A leucine flanked by polar and charged neighbours sits on a helix in the mostly helical site considered here. It belongs to the target, a PIN family toxin from a toxin-antitoxin system of Pseudomarimonas arenosa.

Target sequence: MIDSNVWLDLLLFKDPRCAALRLAIERGDLQPLSNADCQSEWLRVLHYPALSLSDDQRAGLITAQADWVRLIASADTAGPRPANPRCRDPDDQKFLDLAVEQRANFLFSRDRALLRLSRRCQNAFQLWIGVPQDWPTDHHARLY

The binder is a nanobody (VHH), which starts as: EVQLVESGGGLVQAGGSLRLSCVASGINISNQELAWYRQPPGNERDWVATILGSVTLYADSVKGRFTVSRDNAKNTLYLQMNSLEPEDTATYYCWDTQNKIWGQGTLVTVSS

Folding the sequences together gives this model.
């Protein structure tokens, strides 16, 4: 799972701190997931006046993000689930809910409200929540 | 097999209106991120609008004049084009962002 701000870091700002995450997606080692609610936020973010995006830049970002994500139909994948942890920021709850529902291993975010849940989500759902630069990639490959 | 078929193009005078349709088969459009693009004669395809769920996003050049919508029961994407200008003359395509499928296009000609 990747929140909208990390999508901007990956695709618009090309932040070098996202290099490990970018390579993992490009190699097929990670599959980003999204749904209608998360994609709707992404599309809304691309319209923020502060980003000053041209029509070509918006179209490029829409295409690039859609090339990497798998869009989950909630009616087709919805099932019984335990009560999800509550995020203090209701706008971020959708990312957490999808990550738990799909049994995702990783939720990449810079949002403090999500980051604060990291220990609880790791214990309850084996869900790592963190910033891209803290992602523990190489240690897992060496531990068989 | 996923297919997209556009219709509703034609000749219209400046200031006029047209409604384009894109009928989808092989997919359920209610779950898809869909878009309209247009290709002016001798130019590249330009993005026009995107729809996913209840969210719509428009190119600045068409904002306020064009409206994207869908009818899930008919599995059809629409583009309502109002206050048409000669610069809107293009072949219009619908696009499924997840499946990476283009329609065949429908020509819109706006005469001055």
């Amino acid at each position: 799972m990747i929140d909208s701000n990390v999508w901007l870091d990956l695709l618009l700002f090309k932040d070098p701190r996202c290099a490990a995450l970018r390579l993992a997606i490009e190699r097929g080692d990670l599959q980003p997931l999204s749904n209608a609610d998360c994609q709707s936020e992404w599309l809304r973010v691309l319209h923020y006046p502060a980003l000053s995006l041209s029509d070509d830049q918006r179209a490029g970002l829409i295409t690039a993000q859609a090339d990497w994500v798998r869009l989950i139909a909630s009616a087709d994948t919805a099932g019984p689930r335990p009560a999800n942890p509550r995020c203090r920021d209701p706008d971020d709850q959708k990312f957490l809910d999808l990550a738990v529902e799909q049994r995702a291993n990783f939720l990449f975010s810079r949002d403090r409200a999500l980051l604060r849940l990291s220990r609880r989500c790791q214990n309850a759902f084996q869900l790592w929540i963190g910033v891209p630069q803290d992602w523990p990639t190489d240690h897992h490959a060496r531990l068989y | 097999e996923v297919q997209l078929v556009e219709s509703g193009g034609g000749l219209v005078q400046a200031g006029g209106s047209l409604r384009l349709s894109c009928v989808a088969s092989g997919i359920n459009i209610s779950n898809q991120e869909l878009a309209w693009y247009r290709q002016p004669p001798g130019n590249e395809r330009d993005w026009v609008a995107t729809i996913l769920g209840s969210v719509t996003l428009y190119a600045d050049s068409v904002k306020g004049r064009f409206t994207v919508s869908r009818d899930n029961a008919k599995n059809t994407l629409y583009l309502q084009m109002n206050s048409l200008e000669p610069e809107d003359t293009a072949t219009y395509y619908c696009w499924d962002t997840q499946n990476k499928i283009w329609g065949q296009g429908t020509l819109v000609t706006v005469s001055s």

Every structure and outcome here comes from computer prediction and scoring, with nothing measured at the bench. Residues are numbered sequentially along each chain, without an antibody scheme. Each trial makes one or more swaps in the parent, meaning the best design so far.

## Trial 1: V55P

V55P, in CDR2, is inferior by the score. Neither the starting design nor this variant docks convincingly, so there are no reliable contacts to compare. Proline restricts the backbone, which may not suit this loop.

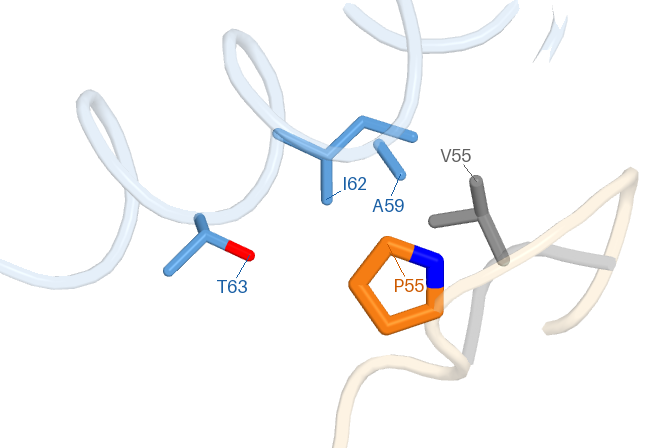
V55P near target A59, I62 and T63, with the old binder laid onto the new pose, the old side chain gray, the new one orange and target residues blue. Only one of the repeated predictions is pictured each time, with dashes for its possible hydrogen bonds; some don't hold up in repeat predictions, and the text doesn't count them.

## Trial 2: N31F

With N31F in CDR1, the modelled interaction gets weaker. A small amide becomes an aromatic ring, but the binder's placement stays too uncertain to say why that hurts.

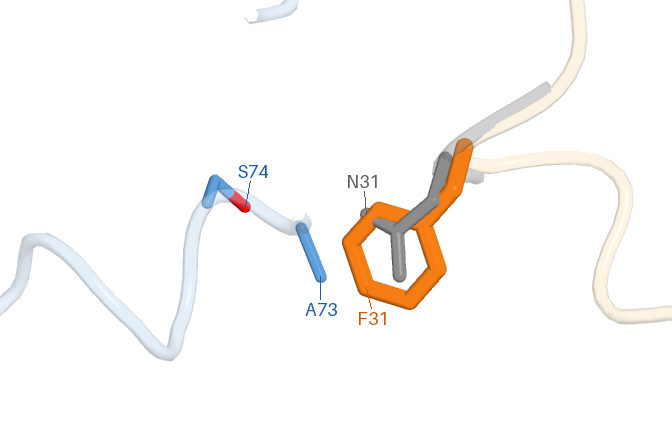
N31F with target A73 and S74.

## Trial 3: Q98V

The CDR3 swap Q98V is predicted to diminish binding. Valine is shorter than glutamine and its side chain cannot hydrogen bond, though without a settled pose neither difference can be tied to a contact.

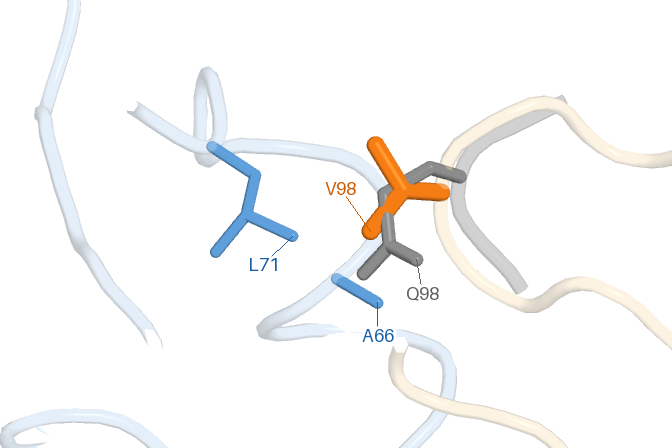
Q98V beside target A66 and L71.

## Trial 4: L52F

L52F, in CDR2, is inferior to the parent by the score. The position stays hydrophobic while becoming bulkier, and the binder still finds no definite place on the target.

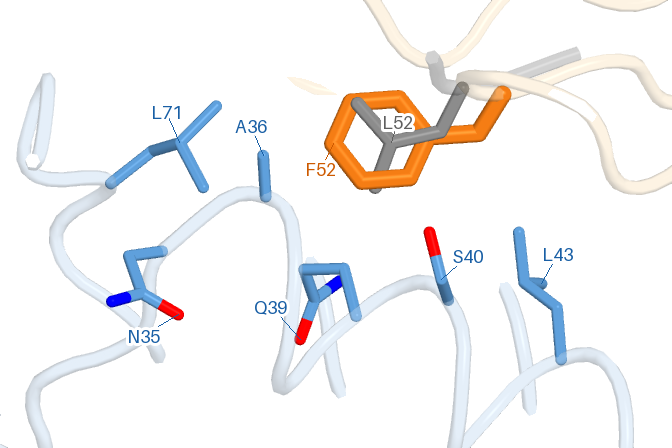
L52F among target residues including A36, Q39, S40 and L43.

## Trial 5: E33Q

E33Q, in CDR1, is predicted to boost binding greatly. A credible pose now appears, in which binder Q33 hydrogen bonds to target Q39 and rests against target L43. Glutamine keeps roughly the shape of glutamate, but drops the charge and adds a hydrogen bond donor. A neutral amide is probably easier to bury beside a leucine. The swap is carried forward.

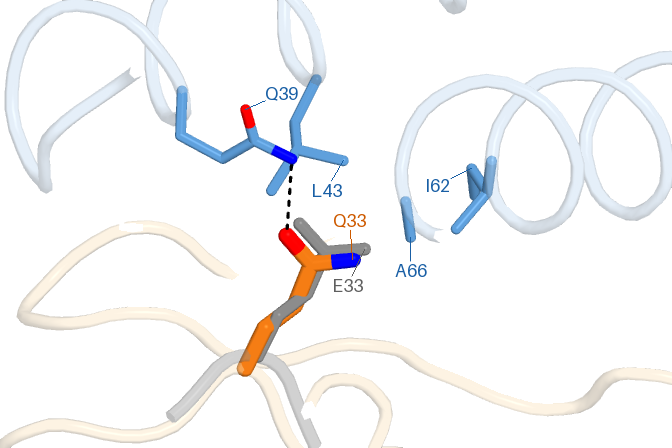
E33Q with target Q39, L43, I62 and A66.

## Trial 6: L57R

The modelled interaction gets much weaker with L57R in CDR2. In the parent, L57 lies against target L43 and H47, whereas the variant has no dependable pose. A long, charged side chain seems a poor replacement in that nonpolar packing.

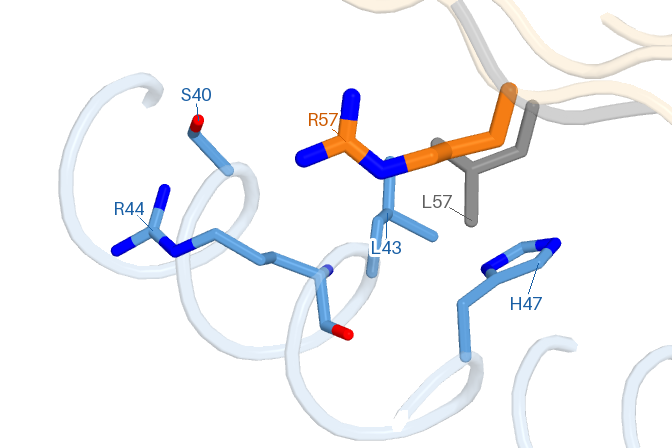
L57R near target S40, L43, R44 and H47.

## Trial 7: L52I+Y58R+K100R

L52I+Y58R+K100R is far inferior by the score. In the parent's CDR2, L52 touches target Q39 and L43, and Y58 has a backbone hydrogen bond with target H47. In CDR3, K100 forms a salt bridge with target D67. The variant cannot be placed reliably, and although two of the swaps look conservative, any of the three could be responsible.

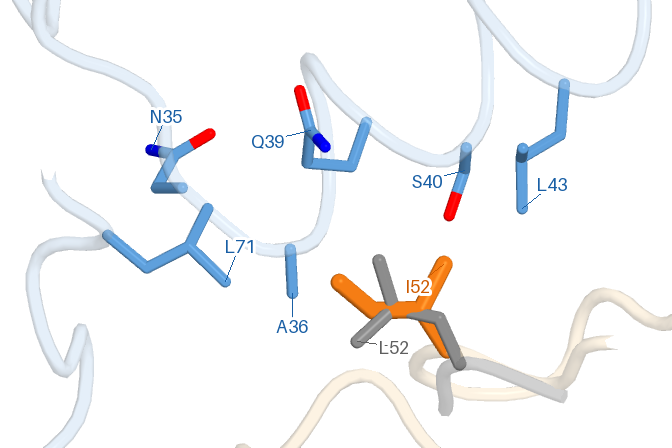
L52I with target residues including A36, Q39 and L43.

## Trial 8: N31W

N31W is predicted to diminish binding. Binder N31, in CDR1, only grazes target L71, while the tryptophan lies against target S74 and A75, and binder L57 picks up target L46. These added contacts do not explain the loss, so touching more of the target is no guarantee of improvement.

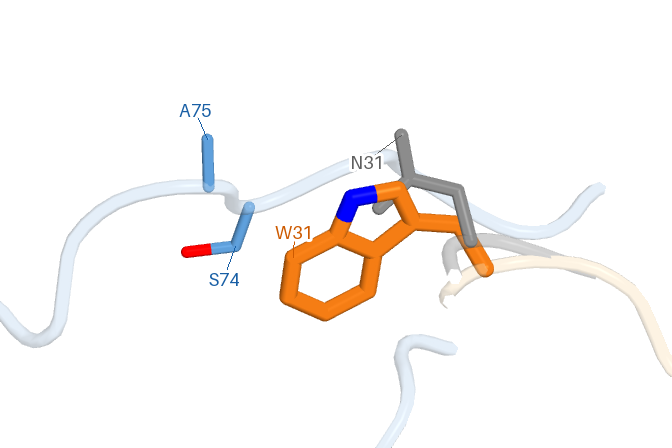
N31W beside target S74 and A75.

## Trial 9: L57Y

With L57Y, the modelled interaction gets far weaker. The leucine's packing against target L43 and H47 gives way to an uncertain pose. Tyrosine is uncharged, so charge cannot be the whole difficulty at binder position 57, and size or shape probably matters too.

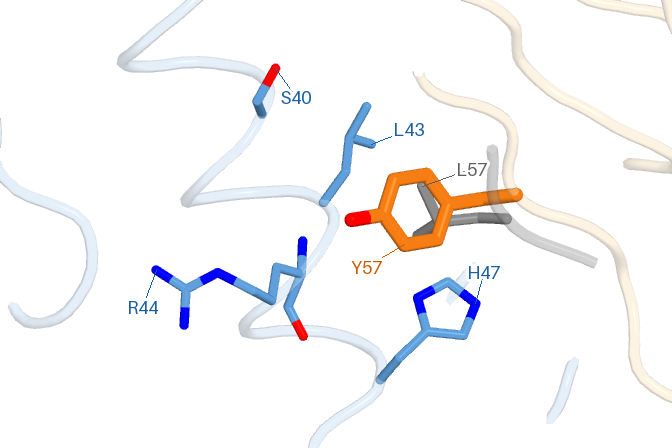
L57Y with target S40, L43, R44 and H47.

## Trial 10: L52V

L52V is far superior by the score and joins E33Q in the parent. Valine keeps the leucine's contacts with target Q39 and L43, adds target A36, and makes a backbone hydrogen bond with target S40. Elsewhere, binder T50 meets target I62, binder S61 gains a backbone hydrogen bond with target D55, and binder K63 hydrogen bonds to target H47.

A plausible reading is that the shorter side chain lets CDR2 settle closer to the helix, bringing other residues within reach. That also fits the earlier loss with the larger phenylalanine.

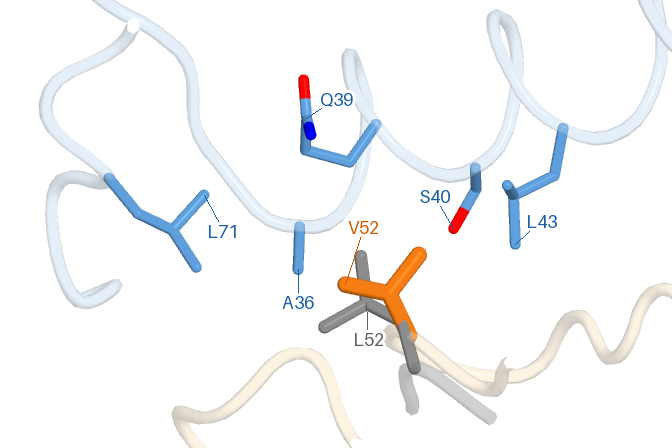
L52V among target A36, Q39, S40, L43 and L71.

## Trial 11: T50Y+V52S+V55I

Together, the CDR2 swaps T50Y+V52S+V55I are predicted to diminish binding sharply. All three parent residues touch target L43, with binder T50 also reaching target I62 and binder V55 reaching target S40 and R44. No trustworthy pose remains. Crowding by tyrosine or lost nonpolar surface at serine could each contribute, but the trial does not separate them.

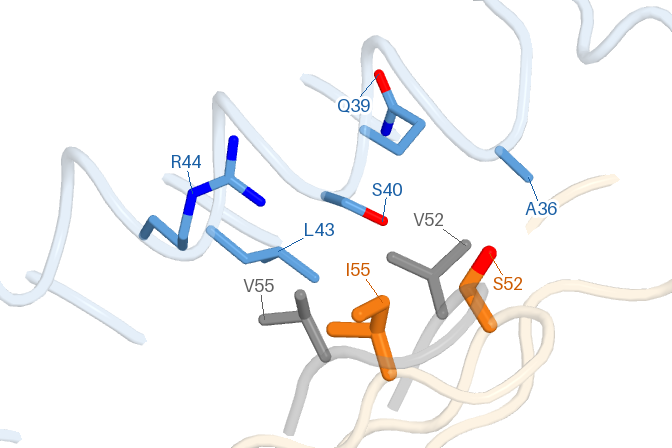
V52S and V55I with target A36, Q39, S40, L43 and R44.

## Trial 12: L57I

L57I leaves the modelled interaction essentially unchanged. Isoleucine preserves the contacts with target L43 and H47 and adds target I62. A branched aliphatic residue of the same size apparently does the same job, and the parent keeps its leucine.

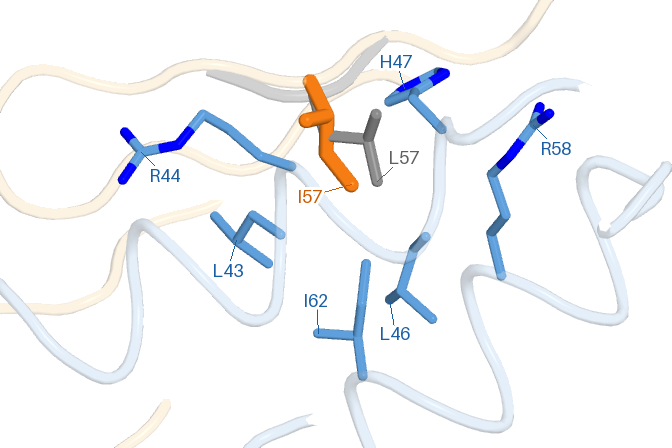
L57I with target residues including L43, H47 and I62.

## Trial 13: N31E+V52Q+L57K

By the score, N31E+V52Q+L57K is far inferior. In the parent, N31 touches target A73, while V52 and L57 both lean on target L43. The variant no longer docks convincingly. Putting polar or charged groups around that leucine is a likely cost, though no single swap can be blamed.

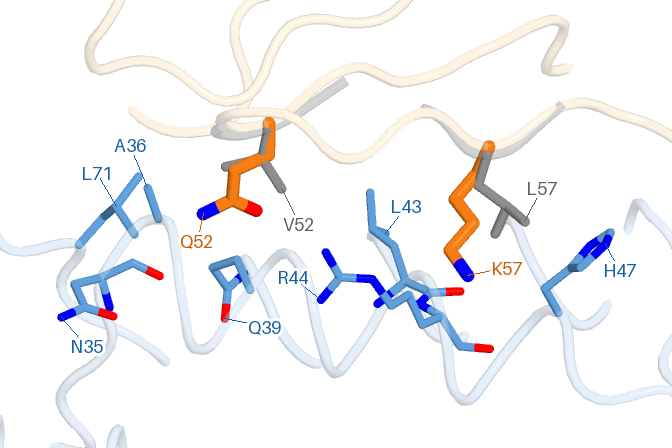
V52Q and L57K, with the variant laid onto the earlier design's pose, near target residues including Q39, L43 and H47.

## Trial 14: L57F

L57F makes the modelled interaction much weaker. The ring retains target L43 and H47 and adds target R44, but binder W47 loses target D55 and R58, and binder T50 loses target L43. Binder D46 also ends up near target D56, a like charge. The ring appears to be accommodated by shifting the rest of the interface. Taken with the other swaps here, this suggests a preference for leucine-sized aliphatic residues.

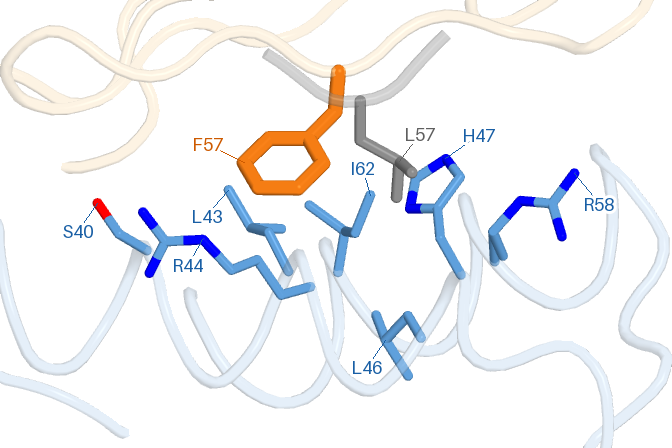
L57F among target residues including L43, R44, H47 and R58.

## Trial 15: G53F

G53F, in CDR2, is predicted to diminish binding greatly. The glycine just brushes target A36 and S40, and phenylalanine makes fuller contact with target N35 and A36. However, binder W47, T50 and V52 lose their contacts with target R58, L43 and A36, respectively. The ring may prop the loop away from the helix, or the turn may need glycine's backbone freedom.

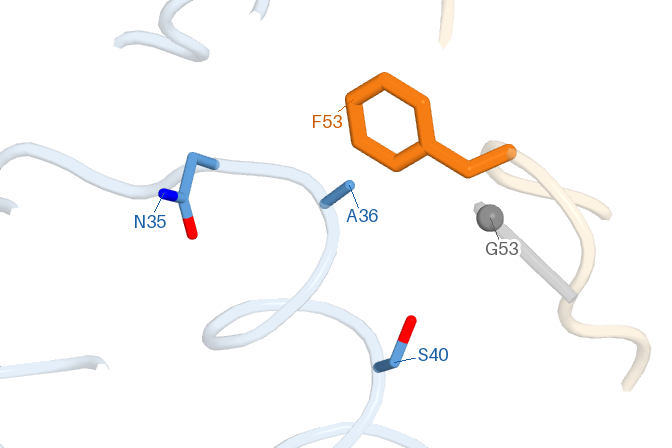
G53F beside target N35, A36 and S40.

## Trial 16: V55A+A59R+T97W

V55A+A59R+T97W is inferior by the score. In CDR2, alanine at 55 keeps target S40 but gives up target L43 and R44. Arginine at 59 keeps the contact with target D55 and adds salt bridges to target D55 and D56. In CDR3, tryptophan at 97 extends from target A66 to target I62 and T63.

Meanwhile, binder W47 and S61 lose their contacts with target D55, and binder T50 loses target I62. The local gains seem not to repay the disturbance to the existing fit.

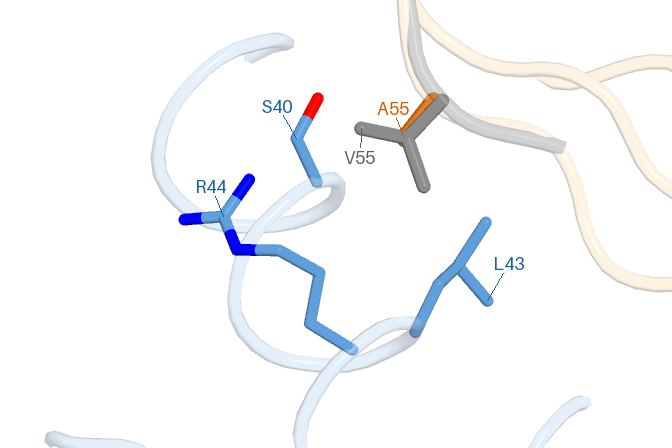
V55A with target S40, L43 and R44.

## Trial 17: V55E

Predicted binding stays about level with V55E, so the parent keeps its valine. Glutamate retains the packing against target S40, L43 and R44 and adds a salt bridge to that arginine. The cost of stripping water from the carboxylate may cancel the attraction.

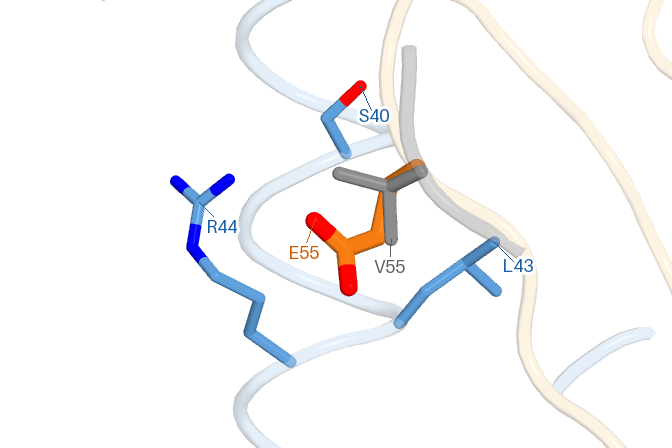
V55E near target S40, L43 and R44.

## Trial 18: S54D+V55Y+Q98F

The modelled interaction gets stronger with S54D+V55Y+Q98F, and all three swaps are kept. In CDR2, S54 hardly reaches target S40, whereas D54 forms a salt bridge with target R44. Binder Y55 continues to cover target L43 and R44, giving up target S40, which binder V52 now packs against. In CDR3, Q98 touches only target L71, while F98 spreads over target Q39, A66, V69 and L71.

Binder T50 loses target I62, and binder T97 loses target A66. Both the new charge pair and the ring on a largely nonpolar patch are plausible sources of the gain, but neither is tested alone.

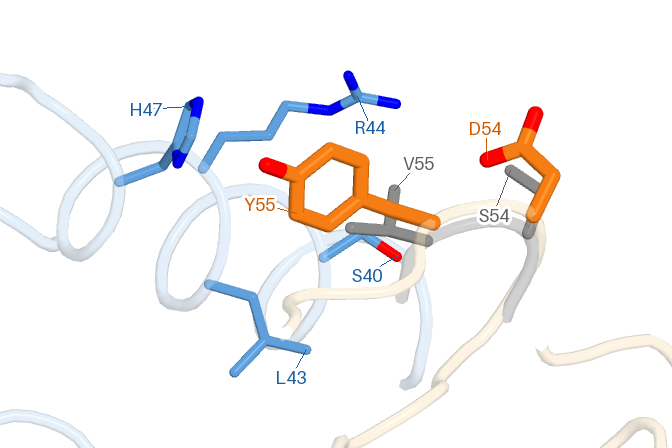
V55Y and S54D with target S40, L43, R44 and H47.

## The resulting design

The best design overall carries E33Q+L52V+S54D+V55Y+Q98F. It is far superior to the start by the score, and its interface is predicted with confidence.

Its sequence is: EVQLVESGGGLVQAGGSLRLSCVASGINISNQQLAWYRQPPGNERDWVATIVGDYTLYADSVKGRFTVSRDNAKNTLYLQMNSLEPEDTATYYCWDTFNKIWGQGTLVTVSS

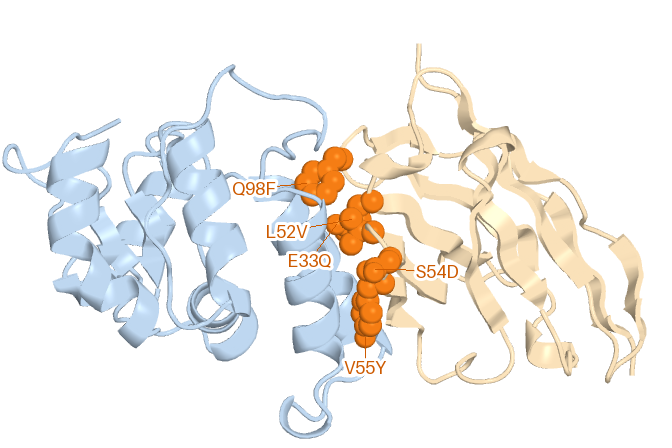
The whole final complex, with the target pale blue, the binder pale orange and side chains that differ from the start as orange spheres.

## What this target wants from a binder

The predictions favor a close, mostly uncharged fit around target L43, supplied by binder Q33, T50, V52, Y55 and L57. The clearest evidence comes from single swaps: a neutral amide at 33 to hydrogen bond with target Q39, a compact valine at 52, and leucine or isoleucine at 57.

Around that centre, the best model places binder framework W47 against target D55, R58, A59 and I62, and binder F98 on the patch around target V69. Binder D54, D60 and K100 pair with the opposite charges of target R44, R58 and D67, respectively. The acid at 54 and the aromatics at 55 and 98 are supported only as a set.

The predictions disfavor aromatics at binder positions 31 and 57, arginine at 57, phenylalanine at 52 or 53, and proline at 55, though the L52F and V55P comparisons lack a reliable pose. Above all, they favor keeping CDR2 and W47 seated together over gaining an extra contact or salt bridge that disturbs them.